The starting design is a 70-residue helical minibinder, and its target is a probable nicotinate-nucleotide adenylyltransferase from Legionella. Every structure and every effect on binding described here comes from computation, with no experiment behind it.

Target sequence: MRNLIIYGGTFDPVHEGHLKTANNIQNHFHFDQFIFLPCKIPVLKNKAIATPAQRIEMLELALKNQPENFTIDLSEINRESPSYMVSTLENFRQQLGENVAMTLLIGQDTFLQLPKWYQWYRLLDLANLLVIKRYGVCDTTLPEELTQLLNTHEVSNDETLLNTSCGLIYRYDAGEFNISSTWLRHELAQGKNVCEYLPKEVLSYIKKNKLYKSTQE

Starting design: SNFTAEQLAEKFLEAKNMQDFVDFLVDEVGLSRESAEEAMQNYWEGLFFYVQEDPEDFPEQLKELIELYQ

In silico complex, binder last:
């Protein structure tokens, strides 16, 4: 069965934490396609510092030396309407059909909050979930609903995940990286050296375009 | 009353379900129930999917979303 994984985010900017996470996952699972999905924040679009075009360019630069099956999907960033996760997954499923194993990458902190949403199970009708740890997120007691969900939906077999259309949950340790776009933007505004946290081409793009500089400095 | 971004995030994380947080937004923050429900629908469908790599942004993004609907 054709299989793919979707890694959604703002990527403002993309950084080595994103790339290391993606590479750890890809080296383990070998998805046919690894999709980076840059987004607009529907109601907060003016809070992203880099423009959509700049974030796309930085993603392209970051992926230049990565596997050819690391691709960028522009459907969310090109939408006139707000970005909506369920709508995005429905569009992918409609284009791909039922004979495709589609996996959505989510953080453990996000996974722990899923039961708050009365229709959250719709995600499993559309995709599998690959749940990864996040740096600085403490282990907590799982809500009872998630415990019950894991009893019926969790798998630890890679081939099962890669060959099932939707409905599975796979918890995976992709490594924890103490790197965030927010921290990097702050360091760049302070004029600090961040070269080890960004691909060289992304850092050069940031400097050339004077991104993330303090308005007073 | 004005809640800080950190206070709003704490209330969100403490809520048992979205109805409890909507009730908080109505009763303590002063949103209409329709606005509170719409704000949380936009959070779930818009922010939740894309905030996951930068959890330190969550409190300010939640506050700004709520303020848009006040």
């Amino acid at each position: 069965m054709r299989n793919l994984i979707i890694y959604g985010g703002t990527f403002d900017p993309v950084h080595e934490g994103h790339l290391k996470t993606a590479n750890n996952i890809q080296n383990h699972f070998h998805f046919d396609q690894f999709i980076f999905l840059p987004c607009k924040i529907p109601v907060l679009k003016n809070k992203a510092i880099a423009t959509p075009a700049q974030r796309i360019e930085m993603l392209e630069l970051a992926l230049k030396n990565q596997p050819e099956n690391f691709t960028i999907d522009l459907s969310e960033i090109n939408r006139e309407s707000p970005s909506y996760m369920v709508s995005t997954l429905e569009n992918f499923r409609q284009q791909l059909g039922e004979n495709v194993a589609m996996t959505l990458l989510i953080g453990q902190d996000t996974f722990l909050q899923l039961p708050k949403w009365y229709q959250w199970y719709r995600l499993l009708d559309l995709a599998n979930l690959l749940v990864i740890k996040r740096y600085g997120v403490c282990d907590t007691t799982l809500p009872e609903e998630l415990t019950q969900l894991l009893n019926t939906h969790e798998v630890s077999n890679d081939e099962t995940l890669l060959n099932t259309s939707c409905g599975l949950i796979y918890r995976y340790d992709a490594g924890e990286f103490n790197i965030s776009s927010t921290w990097l933007r702050h360091e760049l505004a302070q004029g600090k050296n961040v070269c080890e946290y960004l691909p060289k081409e992304v850092l050069s793009y940031i400097k050339k375009n004077k991104l993330y500089k303090s308005t007073q400095e | 009353s004005n809640f800080t971004a950190e206070q709003l995030a704490e209330k969100f994380l403490e809520a048992k379900n979205m109805q409890d947080f909507v009730d908080f937004l109505v009763d303590e923050v002063g949103l209409s129930r329709e606005s509170a429900e719409e704000a949380m629908q936009n959070y779930w469908e818009g922010l939740f999917f894309y905030v996951q790599e930068d959890p330190e942004d969550f409190p300010e993004q939640l506050k700004e979303l709520i303020e848009l609907y006040q």

The binder's third helix forms the center of the interface. Its Trp44 lies against target Trp117 and nearby hydrophobic residues, while its Glu53 hydrogen bonds to the backbone of target Thr10 and Phe11. On one flank, the end of helix 1 and the start of helix 2 gather around target Lys116. On the other, helix 4 runs along the target loop containing Val43 and Leu44. Each variant is compared with the baseline, the best design so far, which at first is this one.

The first edit is L68V, shortening a helix 4 leucine that rests on target Val43. The predicted outcome for binding is essentially no change. Valine reaches the same residue, so the smaller hydrophobic side chain seems sufficient. The baseline keeps leucine.

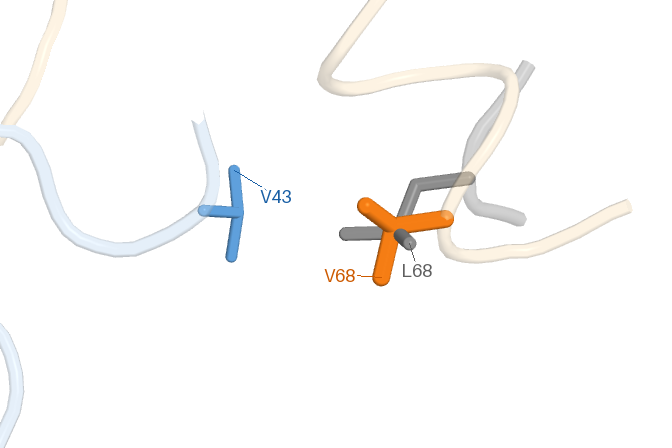
L68V beside target Val43, with the old side chain in gray, the new one in orange and target residues in blue. In every panel, a dashed line is a polar contact in that particular model; the text counts only contacts that most of the models share.

In the baseline, Met18 touches target Lys116 and Trp117, and the backbone of Gln52 hydrogen bonds to target Arg134. With M18E+Q52E, predicted binding weakens greatly. The variant cannot be placed reliably on the target, so no contacts explain the loss. Two added carboxylates may be costly to accommodate, but their effects cannot be separated, and the pair is dropped.

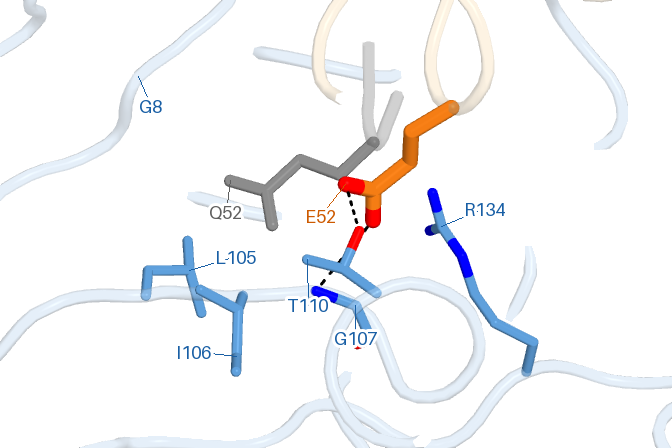
Q52E with target Gly8, Leu105, Ile106, Gly107, Thr110 and Arg134.

Binder Asn17 only grazes target Lys116, whereas Glu53 lies against target His18 as well as bonding to the Thr10 and Phe11 backbone. Given N17Q+E53N, binding is expected to diminish. Gln17 has no lasting contact, and Asn53 hydrogen bonds to target Tyr7 and Arg134, leaving Thr10, Phe11 and His18 behind. A shorter, neutral amide is plausibly a poor substitute for a carboxylate facing backbone NH groups, although N17Q may contribute. Neither edit is kept.

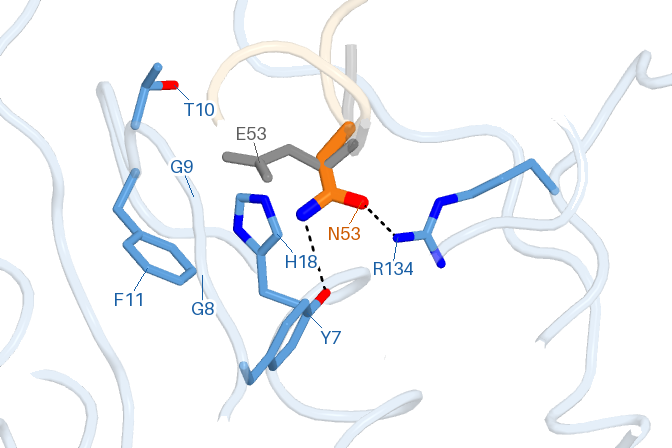
E53N with target Tyr7, Thr10, Phe11, His18 and Arg134.

E53K reverses the charge of that same glutamate beside target Thr10, Phe11 and His18. If this edit is made, the binder is predicted to bind far worse. No dependable pose emerges. A site lined by backbone NH groups and close to target Arg134 probably suits a negative charge much better than a positive one. Glu53 stays.

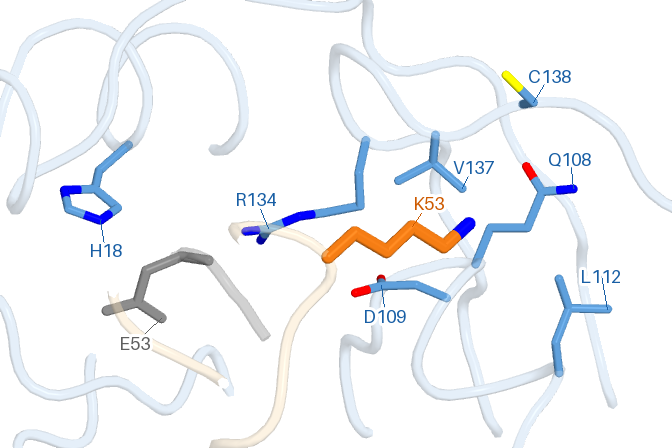
E53K laid onto the baseline pose, with target His18, Gln108, Asp109 and Arg134 among the residues shown.

The next edit is A15W, in the loop after helix 1, where the alanine backbone hydrogen bonds to target Lys116. The computed outcome is about the same binding. The backbone bond survives, but the binder shifts: its Gln41 gains contacts with target Pro82 and Ser83, while its Met18 loses contacts with target Lys116 and Trp117. These gains and losses may cancel, and the baseline is unchanged.

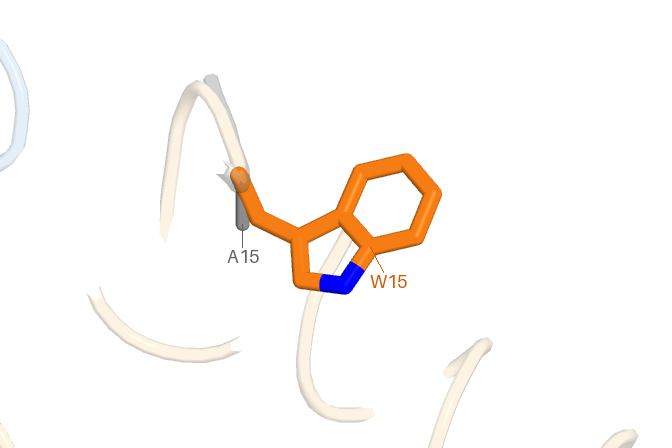
A15W, with the old binder laid onto the new pose and no target residue close enough to draw.

Binder Met18 sits against target Lys116 and Trp117, and Gln61, in helix 4, against target Leu44. With M18E+Q61L, predicted binding improves greatly. The pose shifts, and Glu18 now lies against target Tyr84 and hydrogen bonds to it, while Leu61 meets target Pro42. A carboxylate is a good partner for a tyrosine hydroxyl, and leucine suits the nonpolar proline ring, so either edit could help. Elsewhere, Gln41 engages target Pro82 and Ser83, and Trp44 leaves target Leu114 and Trp117. Both edits are carried forward as the new baseline.

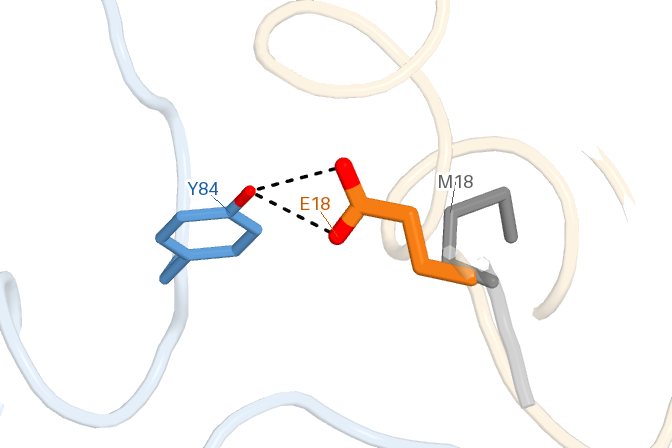
M18E beside target Tyr84, with the old binder laid onto the new pose.

In this pose, binder Glu64 lies along target Leu44, Asn46 and Lys47. Given E64Y, binding is expected to be about unaltered. Tyrosine covers Val43, Leu44 and Lys45 of the same target loop, apparently trading one set of contacts for another of similar worth. The edit is not adopted.

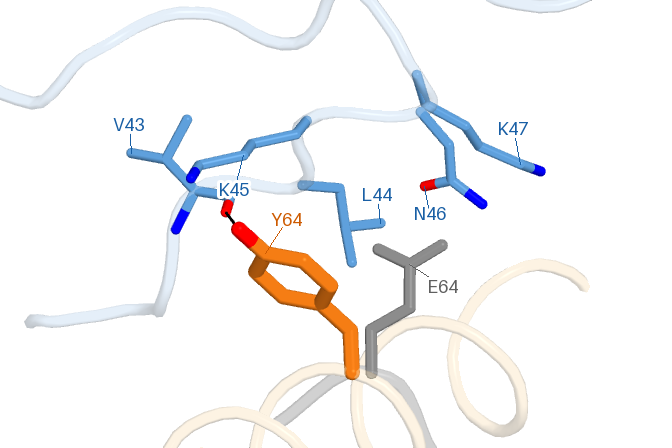
E64Y against the target loop from Val43 to Lys47.

Binder Gln7 has no regular partner on the target, while Gln41 rests on target Pro82 and shares a backbone hydrogen bond with Ser83. If Q7E+Q41G is made, the binder is predicted to bind about equally well. Glu7 remains out of contact, and Gly41 gives up the proline contact but retains the backbone bond, which needs no side chain. The baseline stands.

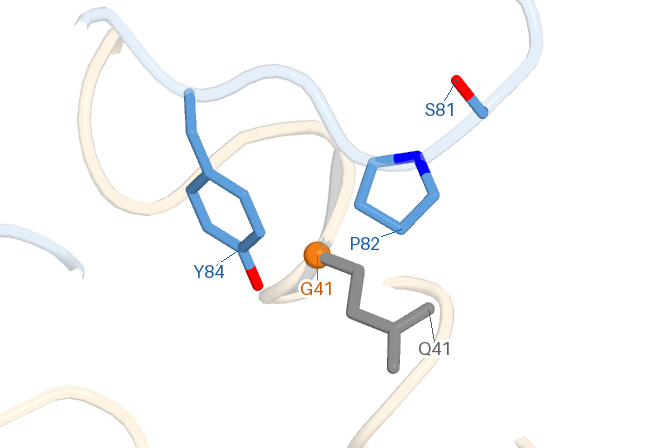
Q41G, from Q7E+Q41G, with target Ser81, Pro82 and Tyr84.

Q41G is then made alone, again removing the side chain that touches target Pro82. The modelled outcome is no appreciable change. The bond to target Ser83 persists, suggesting that the glutamine side chain adds little. Comparison with the preceding variant also implies that Q7E is close to neutral. Gln41 is retained.

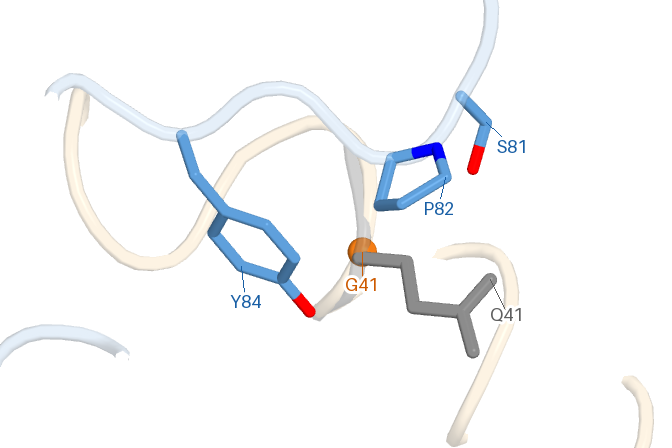
Q41G alone, with target Ser81, Pro82 and Tyr84.

Binder Leu13 bonds through its backbone to target Lys116, and Glu18 engages target Tyr84. With L13H+E18K, predicted binding weakens. His13 preserves the backbone bond, and Lys18 still hydrogen bonds to the tyrosine but no longer lies against it. Binder Asp57 also loses a bond to target His186. Looser packing or the reversed charge at position 18 may be responsible, though L13H cannot be excluded. Both edits are discarded.

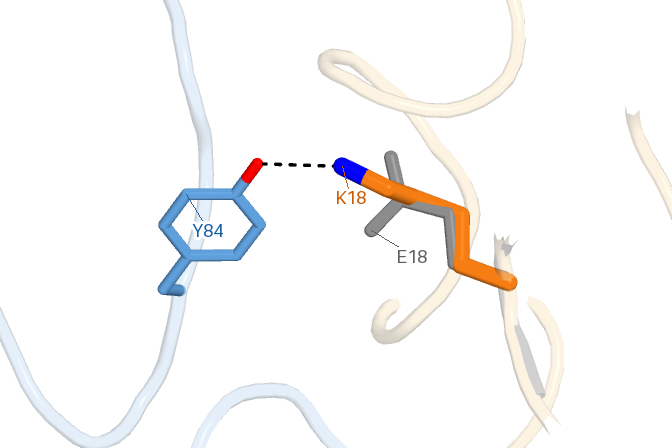
E18K beside target Tyr84.

A15I replaces the loop alanine whose backbone bonds to target Lys116. Given this edit, binding is expected to be greatly diminished. Ile15 keeps that bond, but binder Glu18 leaves target Tyr84 for Tyr118, and Asp57 loses its bond to target His186. Size alone is an unlikely explanation, since tryptophan is tolerated here in the starting design. The beta-branched isoleucine may instead constrain the loop and displace Glu18, a residue the starting design lacks. Ala15 stays.

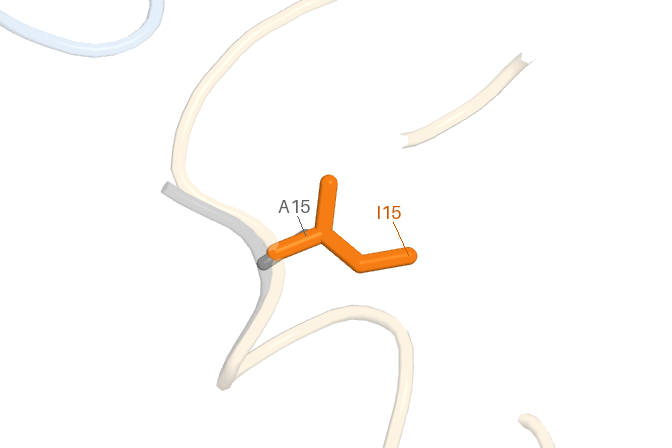
A15I, with no target residue near enough to be shown.

Binder Glu53 now touches target Thr10, hydrogen bonds to His18 and forms a salt bridge with Arg134, while Leu68 just brushes target Leu44. If E53K+L68Y is made, the binder is predicted to bind far worse. There is no trustworthy pose to inspect, but the result resembles that of E53K alone, making charge reversal the likely cause. The pair is rejected.

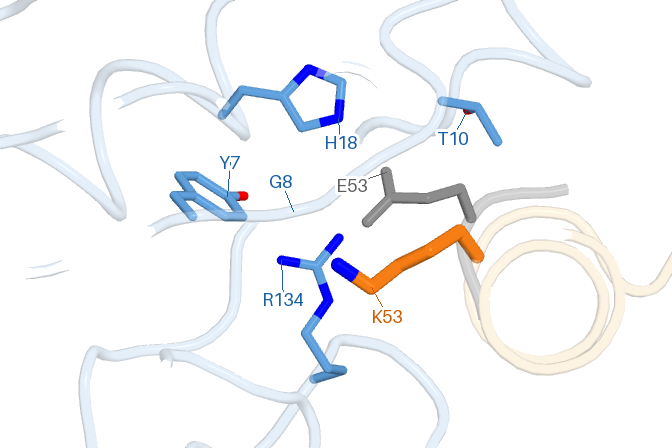
E53K laid onto the baseline pose, with target Tyr7, Gly8, Thr10, His18 and Arg134.

The next edit is Q52E, at a glutamine that hydrogen bonds to target Thr110 and the Gly107 backbone and touches Asp109 and Arg134. The predicted outcome is an improvement, and this variant becomes the baseline. Glu52 keeps the Thr110 bond and lies against Gly107 and Asp109, although the aspartate carries the same charge. These local contacts do not readily explain the gain. It may arise elsewhere, since Glu53 gains a bond to the target Thr10 backbone and Leu61 moves from target Pro42 to Leu44. This design differs from the earlier M18E+Q52E variant only by Q61L, so the two glutamates are favored together when position 61 is leucine, but not when it is glutamine.

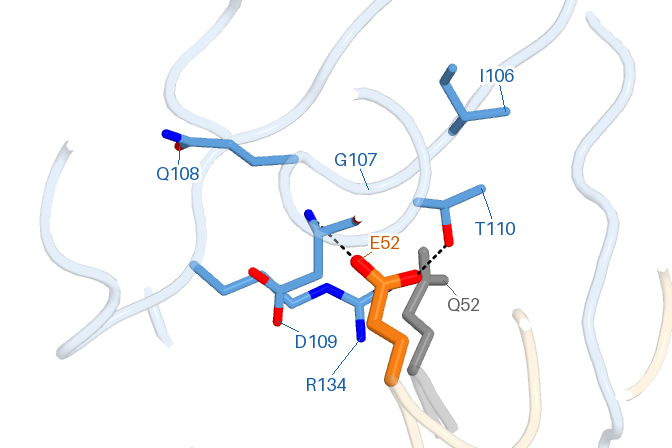
Q52E with target Ile106 through Thr110 and Arg134.

Binder Tyr50, in helix 3, rests on target Thr10 and Ile41. With Y50N, modelled binding weakens. Asparagine scarcely reaches Thr10, and the binder shifts, its Glu18 leaving target Tyr84 for a backbone bond with Lys116. The aromatic ring probably fills space that helps set the whole pose, and the baseline keeps it.

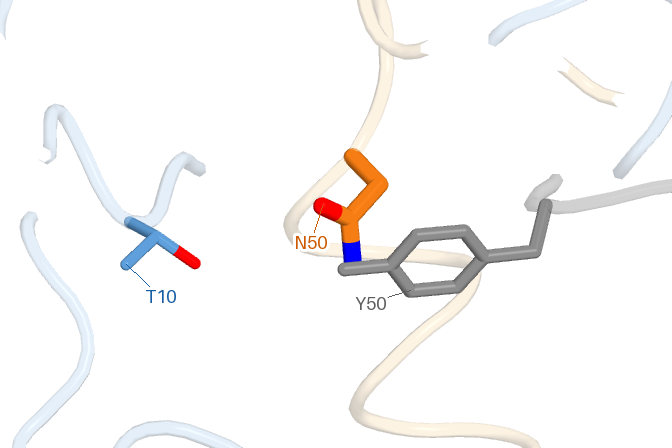
Y50N near target Thr10, with the old binder laid onto the new pose.

Q7E+E52Q alters the noncontacting Gln7 and reverts Glu52, which sits by target Gly107, Asp109 and Thr110. Given these edits, binding is expected to diminish. Gln52 recovers its bond to the Gly107 backbone, but Glu53 loses its bonds to target Thr10, and Glu64 loses one to target Lys45. Because Q7E appears neutral earlier, the reversion is the likelier cause, consistent with Glu52 helping its neighbor settle into place. Neither edit is kept.

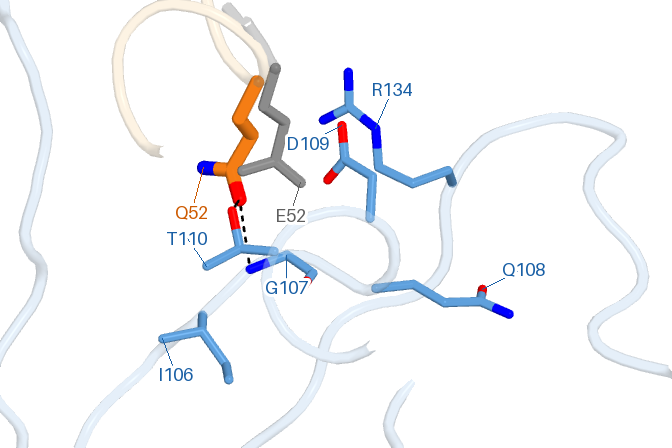
E52Q with target Ile106 through Thr110 and Arg134.

Binder Ala15 bonds through its backbone to target Lys116, and Glu60 makes only glancing contact with target Lys47. If A15I+E60L is made, the binder is predicted to bind worse. Leu60 finds no stable partner, and although Ile15 keeps the backbone bond, Glu18 again parts from target Tyr84. The repeated pattern points to the isoleucine, though the effect of E60L is not isolated. The baseline is unchanged.

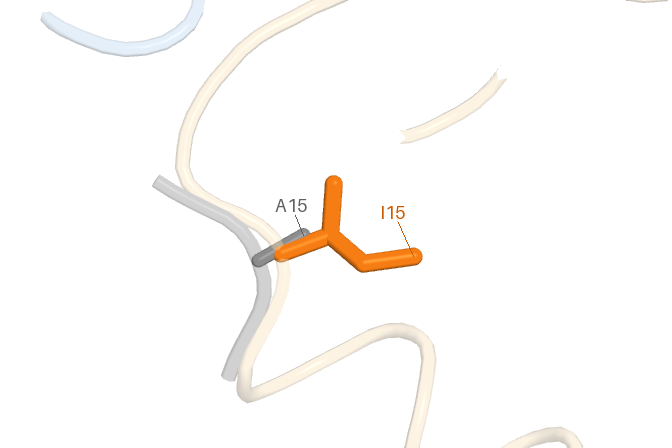
A15I, from A15I+E60L, with no target residue close enough to draw.

The edit L68Y enlarges a leucine that lightly touches target Val43 and Leu44. The computed outcome is little or no change. Tyrosine makes no persistent contact, which, together with the valine result, suggests that position 68 is peripheral. Leucine remains.

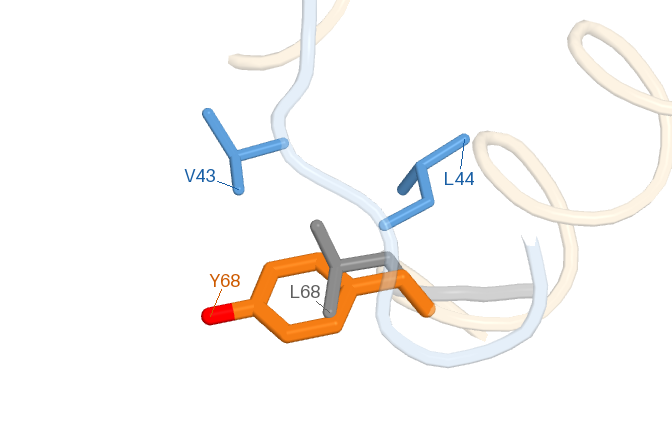
L68Y with target Val43 and Leu44.

The best design overall is therefore M18E+Q52E+Q61L. It is predicted to bind far better than the starting design, and its interface is modelled with confidence.

Final design: SNFTAEQLAEKFLEAKNEQDFVDFLVDEVGLSRESAEEAMQNYWEGLFFYVEEDPEDFPELLKELIELYQ

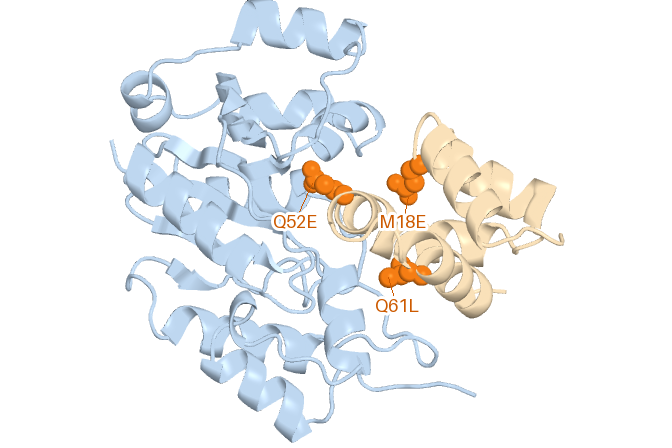
The final complex, with the target in pale blue, the binder in pale orange and the side chains changed by M18E+Q52E+Q61L as orange spheres.

Against this target, the predictions favor a central helix that combines aromatic and acidic side chains. Binder Phe48 and Phe49 lie against target Trp117, and a large ring at position 50 covers target Thr10 and Ile41. Glutamate is preferred at position 53, facing target Thr10 and His18, and at position 52, beside target Thr110. On the flanks, they favor Glu18 against target Tyr84 together with a hydrophobic Leu61 on the target loop from Pro42 to Leu44. Binder positions 7, 41, 64 and 68 tolerate the substitutions tried, without gain. The predictions disfavor lysine at 53, asparagine at 50, isoleucine at 15, and glutamates at both 18 and 52 without Leu61. Less certainly, since each comes paired with another edit, they also disfavor asparagine at 53 and lysine at 18.